Engineer: The target is a glyoxalase from Actinomycetes, with this sequence: MPAITSRDVAAAEALYCGILGLEVAMRDEDSGFRMLRSPSNPSAQLVINDDGAVALPPGLVIDVGEAGEVDRVHASVSGMGLPVVDALSTRDWGIRRFSFVDTQGVCVTVVAHESPAERSPEAN

The starting nanobody, numbered sequentially along its chain, is: QVQLQESGGGLVQAGGSLRLSCAASGRTSNLNMMGWYRQAPGKERELVATILRTLIAFYADSVRGRFTIARDNAKNTVYLQMNSLNPEDTAVYYCNALKAISGHYYVKWYWGQGTQVTVSS

This is the structural model for those sequences.
Amino acid sequence: MPAITSRDVAAAEALYCGILGLEVAMRDEDSGFRMLRSPSNPSAQLVINDDGAVALPPGLVIDVGEAGEVDRVHASVSGMGLPVVDALSTRDWGIRRFSFVDTQGVCVTVVAHESPAERSPEAN
Amino acid sequence: QVQLQESGGGLVQAGGSLRLSCAASGRTSNLNMMGWYRQAPGKERELVATILRTLIAFYADSVRGRFTIARDNAKNTVYLQMNSLNPEDTAVYYCNALKAISGHYYVKWYWGQGTQVTVSS
């Protein structure tokens, strides 16, 4: 997702909304983060952030072998106060996962496949 | 916006100690990590120590056992006690803070101006 850094995020928002016809999809005033989106092509998005906000590239992916271990690591990470940037969830294809930022600023994703015994046999 | 203000650097003989301080001001909510990096001439900036809001600390191997990081959340201030200094610790020390943007894959890095630490043999 393209991103720009601006010391005046309100001015940058006004500029790109004005010249590209984008609309504001989200603002986080505490962080100065804003997401703009094309109303005619919603996949066309632009992020504006202030003063050194940086998108975390895909970093380290760690398969911990079982879904229960993902939950235990999530509890440990959360208890330490490391920032969780992608909440613990199970994807449709049976992947248990979350992502956090480690002490080096690296995005770490912890994953495991759910075993057949761990998945509900009912899909309703 | 967050500003970081450092103090405590200087010249010290090998075996001596220094205490660095860094106060954060501005929009200081949710500073997930605070800490110290250093850069010696001709070298890349490297992590020295980092401390979480929970006061859990992490250290580079080269300083473990000699340096202690502490954090006062009420004052948004981080400290680095540097003991048993040797000439290889000579560097500019930068205060650093990291804020993760909740629910997104973005972080904000904040940096101080740096303070010189010189350890003479």

Analyst: The structures and outcomes here all come from modelling, and none has been checked by experiment.

Engineer: What happens with Leu52 to Asn, in the binder's CDR2?

Analyst: Predicted binding is much weaker than for the starting design. Leu52 rests against the target's Met80 and Leu82, and the mutant cannot be placed reliably on the target. A polar amide is probably a poor substitute for leucine beside two hydrophobic side chains.

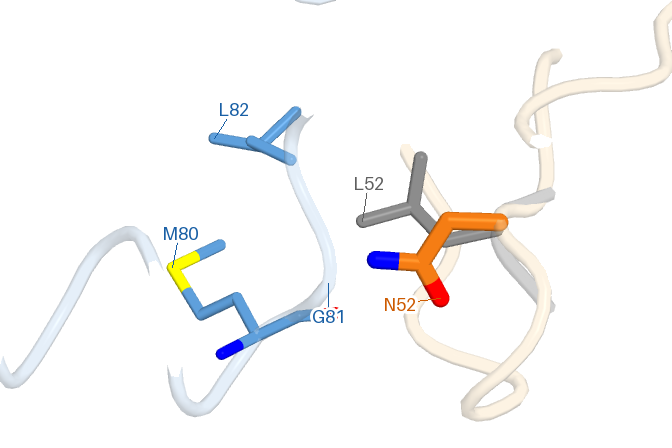
Leu52 to Asn, overlaid on the earlier pose near target Met80 and Leu82, with the old side chain gray, the new one orange and target residues blue. Each close-up shows one of several predicted models, with close polar atoms joined by dashes; the text follows the consensus of the predictions, so the two can differ.

Engineer: And Leu98 to Tyr, in CDR3?

Analyst: That is predicted to weaken binding. Leu98 only grazes the target's Gly105, and with tyrosine the position of the binder becomes uncertain. The ring may be too bulky here, though so faint a contact explains little. The starting design remains the incumbent.

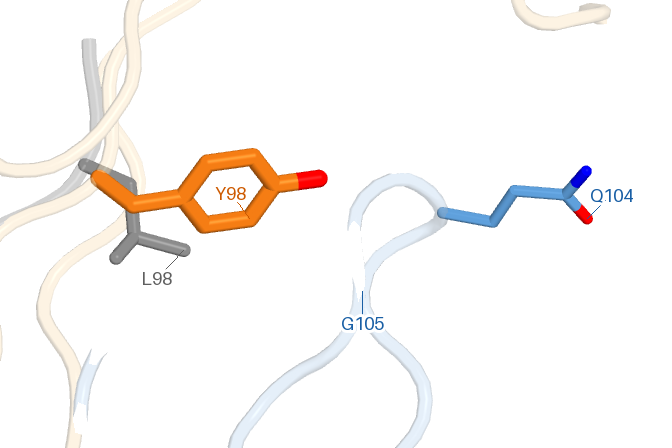
Leu98 to Tyr, near target Gln104 and Gly105.

Engineer: What about two CDR3 edits together, Lys99 to Arg and His104 to Tyr?

Analyst: The pair is expected to enhance affinity, and this mutant becomes the incumbent. Lys99 hardly reaches the target's Asp30, whereas Arg99 forms a salt bridge with its Asp51. Tyr104 keeps histidine's contacts with target Met26 and Phe33, adds Met35, and makes a backbone hydrogen bond with Val85. The binder's Gly103 also gains a backbone bond to target Val84, while its Lys108 loses bonds to target Ser31 and Asp50. Both the charge pairing and the larger ring among hydrophobic neighbours could help, so neither edit can take the credit alone.

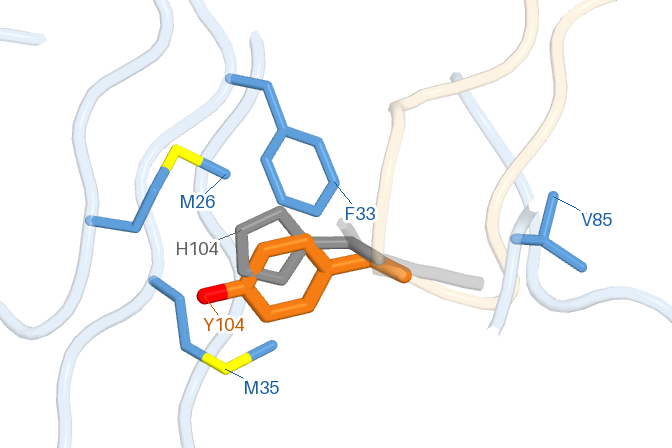
His104 to Tyr, with target Met26, Phe33, Met35 and Val85.

Engineer: How does Leu52 to Asn fare on this new background?

Analyst: It is again expected to reduce affinity sharply. The leucine's contacts with target Met80 and Leu82 give way to a complex with no dependable arrangement. The same result on two backgrounds supports the idea that this patch needs a hydrophobic partner.

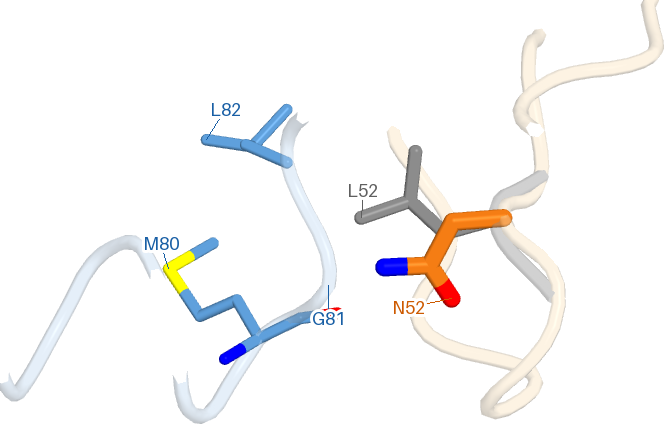
Leu52 to Asn, superimposed on the incumbent's pose beside target Met80, Gly81 and Leu82.

Engineer: What does Arg27 to Asn do in CDR1?

Analyst: The mutant is expected to be a weaker binder. Arg27 hydrogen-bonds to the backbone of target Asp30 and Ser31 and forms a salt bridge with Asp50. Asn27 merely touches Asp30, and the pattern of CDR3 backbone bonds shifts too. A short, neutral side chain probably lacks the reach and charge that suit these acidic loops.

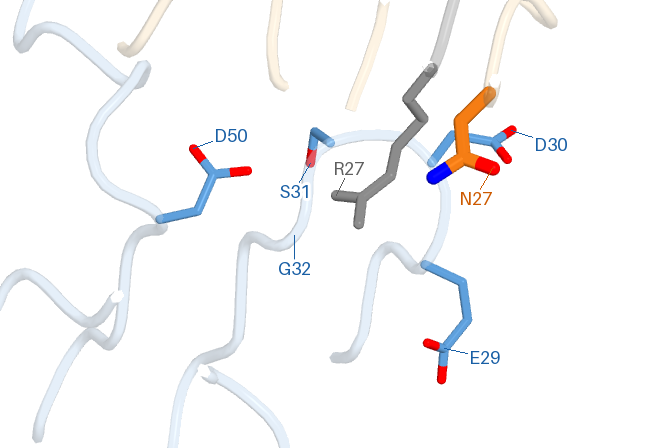
Arg27 to Asn, near target Asp30, Ser31 and Asp50.

Engineer: Suppose we combine Asn30 to Lys in CDR1 with Tyr106 to Ile in CDR3?

Analyst: Together they are predicted to be deleterious. The binder's Asn30 hydrogen-bonds to the target's Asp30, while Lys30 here only brushes Asp28 and Asp30. Tyr106 lies against target Met1, Phe33, Val47, Ala53, Val54 and Ala55, of which isoleucine keeps just Phe33. Salt bridges also rearrange nearby. The lost hydrophobic packing is a plausible cause, but this mutant cannot separate the two edits.

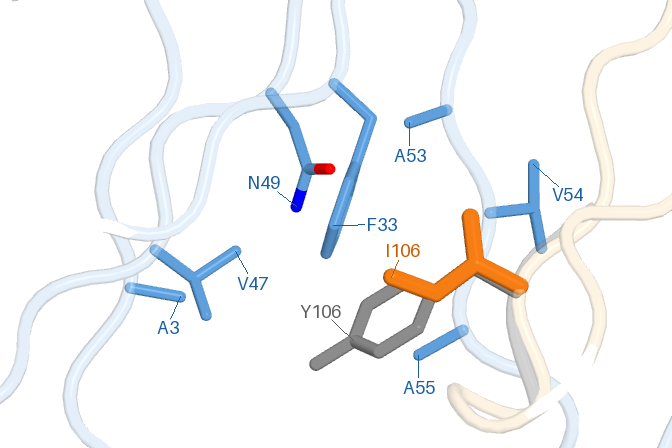
Tyr106 to Ile, among target Phe33, Val47, Ala53, Val54 and Ala55.

Engineer: And Asn30 to Lys by itself?

Analyst: Predicted binding is stronger, so Lys30 joins the incumbent. Asparagine's hydrogen bond to the target's Asp30 is replaced by a salt bridge and close contact with the same residue. A positive charge seems to suit this acidic loop, and the result points to Ile106 as the likely liability in the previous pair.

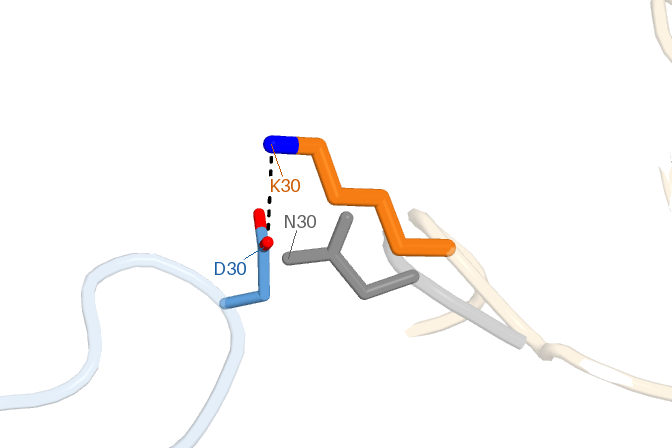
Asn30 to Lys, beside target Asp30.

Engineer: What comes of Lys108 to Thr, in CDR3?

Analyst: It is predicted to strengthen binding and is carried forward. Lys108 hydrogen-bonds to the backbone of target Asp51 and leans on Asp51 and Ala53, while Thr108 retains only the contact with Asp51. The contacts do not explain the gain. Threonine may favor an extended backbone or cost less to immobilize than a flexible lysine, but that is conjecture.

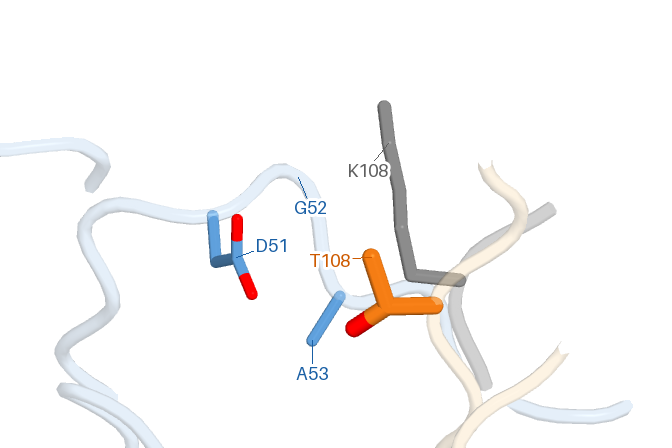
Lys108 to Thr, near target Asp51, Gly52 and Ala53.

Engineer: How about Thr54 to Ser in CDR2, along with Arg99 to Ser in CDR3?

Analyst: Predicted binding is far weaker than the incumbent's. Ser54 preserves threonine's hydrogen bond to the backbone of target Met80 but, lacking the methyl group, no longer nestles against that residue. Ser99 gives up the salt bridge to target Asp51 and finds no lasting partner. New polar contacts from the binder's Arg27 and Lys30 apparently fail to compensate. Either loss could matter, and their shares are unknown.

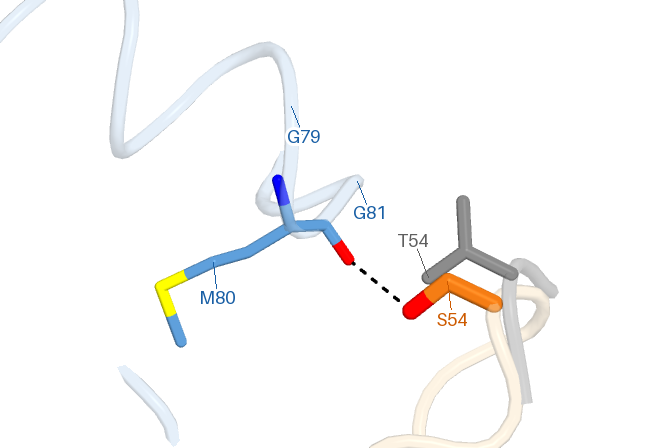
Thr54 to Ser, beside target Gly79, Met80 and Gly81.

Engineer: What is the effect of Phe58 to Val, in CDR2?

Analyst: It is predicted to be neutral, and the incumbent keeps Phe58. The ring touches target Met80 and Thr103, while valine reaches only Thr103. The lost contact may be dispensable because the binder's Leu52, Thr54 and Ile56 also cover Met80.

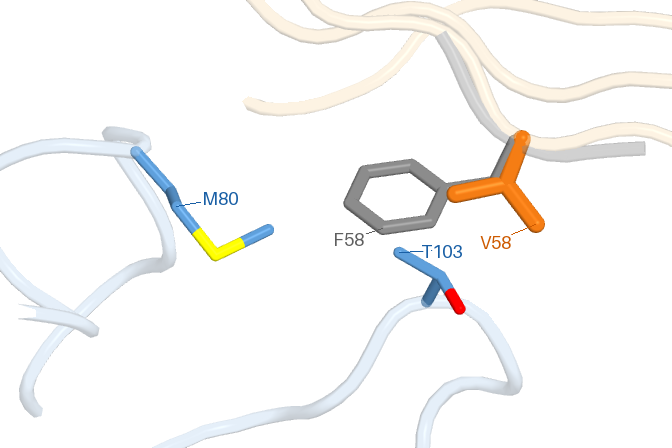
Phe58 to Val, with target Met80 and Thr103.

Engineer: And Ser102 to Thr, in CDR3?

Analyst: Predicted binding is essentially unchanged, so Ser102 stays. Both side chains just skim the target's Val84, which suggests that an added methyl group has little to engage.

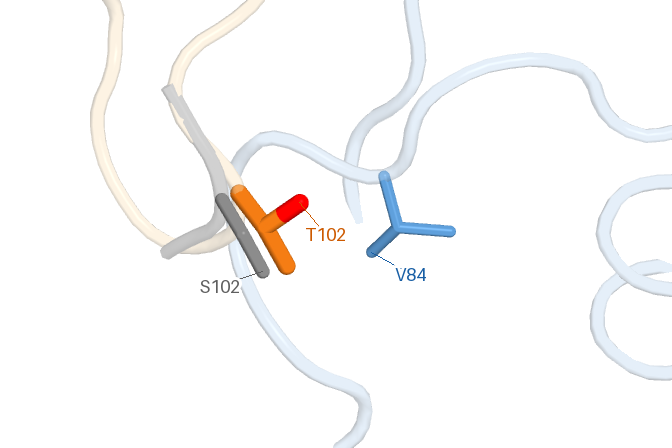
Ser102 to Thr, near target Val84.

Engineer: What happens with Val107 to Trp, in the same loop?

Analyst: This edit is expected to reduce affinity greatly. The binder's Val107 makes a backbone hydrogen bond with target Val54 and sits against Leu56. Tryptophan keeps Leu56 and reaches the target's Val85, Val101 and Cys107, but the backbone bond disappears. The large ring probably pushes the two backbones out of alignment, at a cost the extra contacts cannot repay.

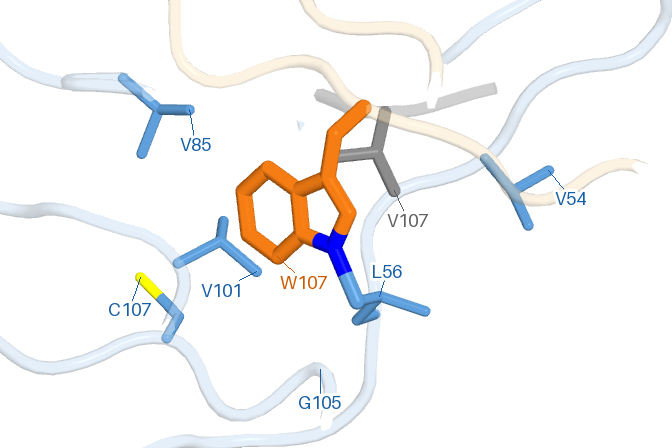
Val107 to Trp, among target Val54, Leu56, Val85, Val101 and Cys107.

Engineer: What about Ile101 to Leu with Gly103 to Thr, both in CDR3?

Analyst: This mutant is expected to be a weaker binder. Leu101 keeps isoleucine's contact with target Phe33 and adds Asp28. Gly103 lightly touches target Val84 and Val85, and its replacement is just as loosely placed by Val85, Asp86 and Ala87. The binder's Tyr105 gains a backbone bond to target Val85, while its Met33 loses contact with target Val101. These shifts give no clear explanation. The loop may need glycine's flexibility or isoleucine's shape, but neither edit is isolated.

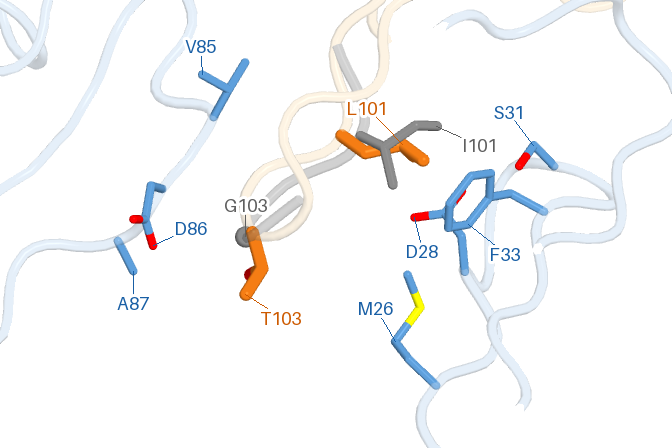
Ile101 to Leu and Gly103 to Thr, with target Asp28, Phe33, Val85, Asp86 and Ala87.

Engineer: How does Val107 to Ile compare with the incumbent?

Analyst: It is expected to leave affinity about the same, and Val107 is retained. Isoleucine preserves both the backbone bond with target Val54 and the contact with Leu56, and the binder's Trp109 picks up target Gln104. Set beside tryptophan, this suggests there is room for a little more bulk as long as the backbones stay paired.

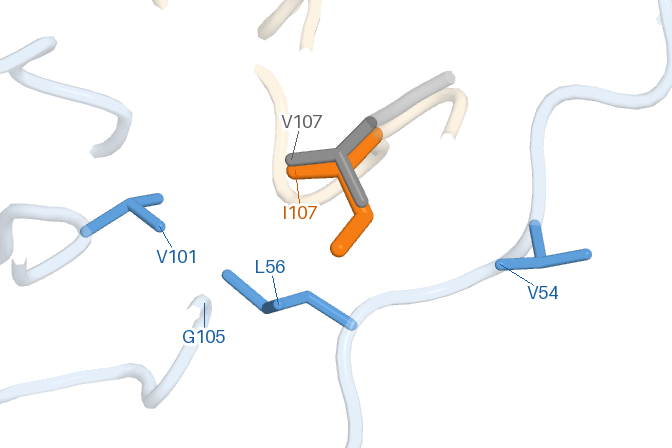
Val107 to Ile, near target Val54, Leu56 and Val101.

Engineer: And Ile101 to Arg?

Analyst: Predicted binding is weaker. Arginine still contacts target Phe33, as isoleucine does, and adds salt bridges with Asp28 and Asp51, so the contacts alone do not account for the decline. Exposed salt bridges often yield little once the cost of shedding water is paid, and a compact, branched side chain may fit Phe33 better.

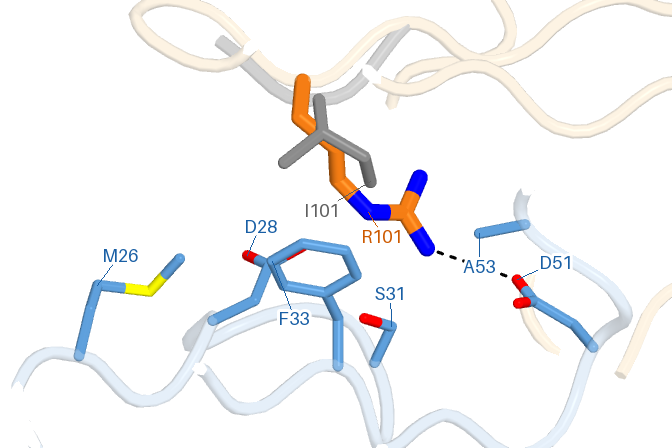
Ile101 to Arg, with target Asp28, Phe33 and Asp51.

Engineer: What does Thr50 to Val do in CDR2?

Analyst: The swap is predicted to be neutral and is not kept. The two similarly shaped side chains both rest on the target's Thr103, so the hydroxyl of the binder's Thr50 appears to contribute little.

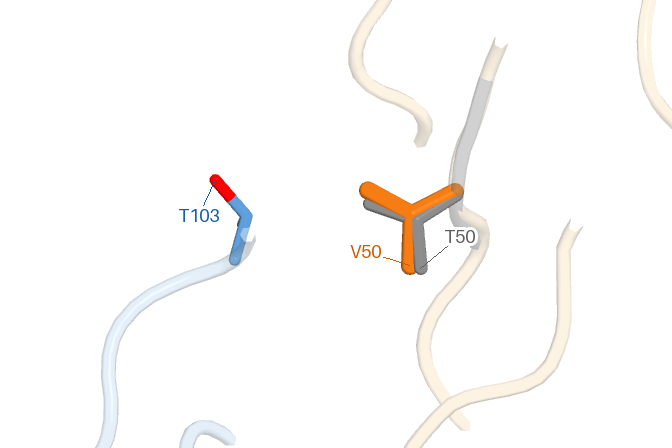
Thr50 to Val, beside target Thr103.

Engineer: What about Tyr106 to Ile on its own?

Analyst: It is predicted to weaken binding severely. In the incumbent, Tyr106 spans target Met1, Phe33, Val47, Val54 and Ala55, but isoleucine reaches only Met1. The binder's Thr108 gains a contact with target Ala53, apparently to little effect. As in the earlier pair, isoleucine seems too small to fill the space the aromatic ring occupies.

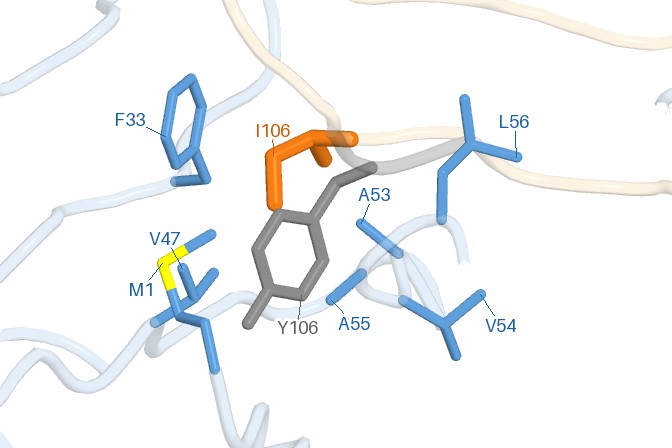
Tyr106 to Ile, among target Met1, Phe33, Val47, Val54 and Ala55.

Engineer: Which design comes out best overall?

Analyst: The incumbent, which carries Asn30 to Lys, Lys99 to Arg, His104 to Tyr and Lys108 to Thr. Its predicted binding is much stronger than the starting design's, although confidence in the modelled interface is only moderate. Its sequence is: QVQLQESGGGLVQAGGSLRLSCAASGRTSKLNMMGWYRQAPGKERELVATILRTLIAFYADSVRGRFTIARDNAKNTVYLQMNSLNPEDTAVYYCNALRAISGYYYVTWYWGQGTQVTVSS

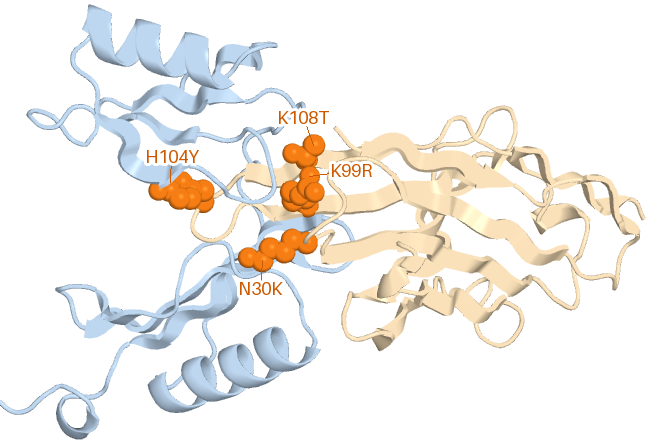
The final complex, with the target pale blue, the binder pale orange and the side chains that differ from the start as orange spheres.

Engineer: So what does this target want from a binder?

Analyst: The predictions favor a CDR3 that pairs its backbone with the target and fills the adjoining hydrophobic surface. That means a large aromatic at binder position 106, facing target Phe33 and Val47, and valine or isoleucine at 107, bonded to the backbone of target Val54. The binder's Tyr105 hydrogen-bonds to target Asp86, Arg97 and Ser99 and looks central, though no mutant probes it. In CDR2, the predictions favor hydrophobic Leu52 against target Met80 and Leu82.

Near the target's acidic loops they favor Arg27 and Lys30 on the binder, although Lys30 touches target Asp30 without a salt bridge in the final model. Arg99 and Tyr104 are supported as a pair. Positive charge is not favored everywhere, since threonine does better than lysine at 108 and isoleucine better than arginine at 101. Binder positions 50, 58 and 102 tolerate the edits tried.

The predictions argue most strongly against asparagine at 52, a smaller aliphatic residue at 106, tryptophan at 107, and serines at 54 and 99 together. They also disfavor asparagine at 27, tyrosine at 98, and leucine at 101 combined with threonine at 103. Extra contacts are best avoided when they come at the expense of backbone pairing or a snug hydrophobic fit.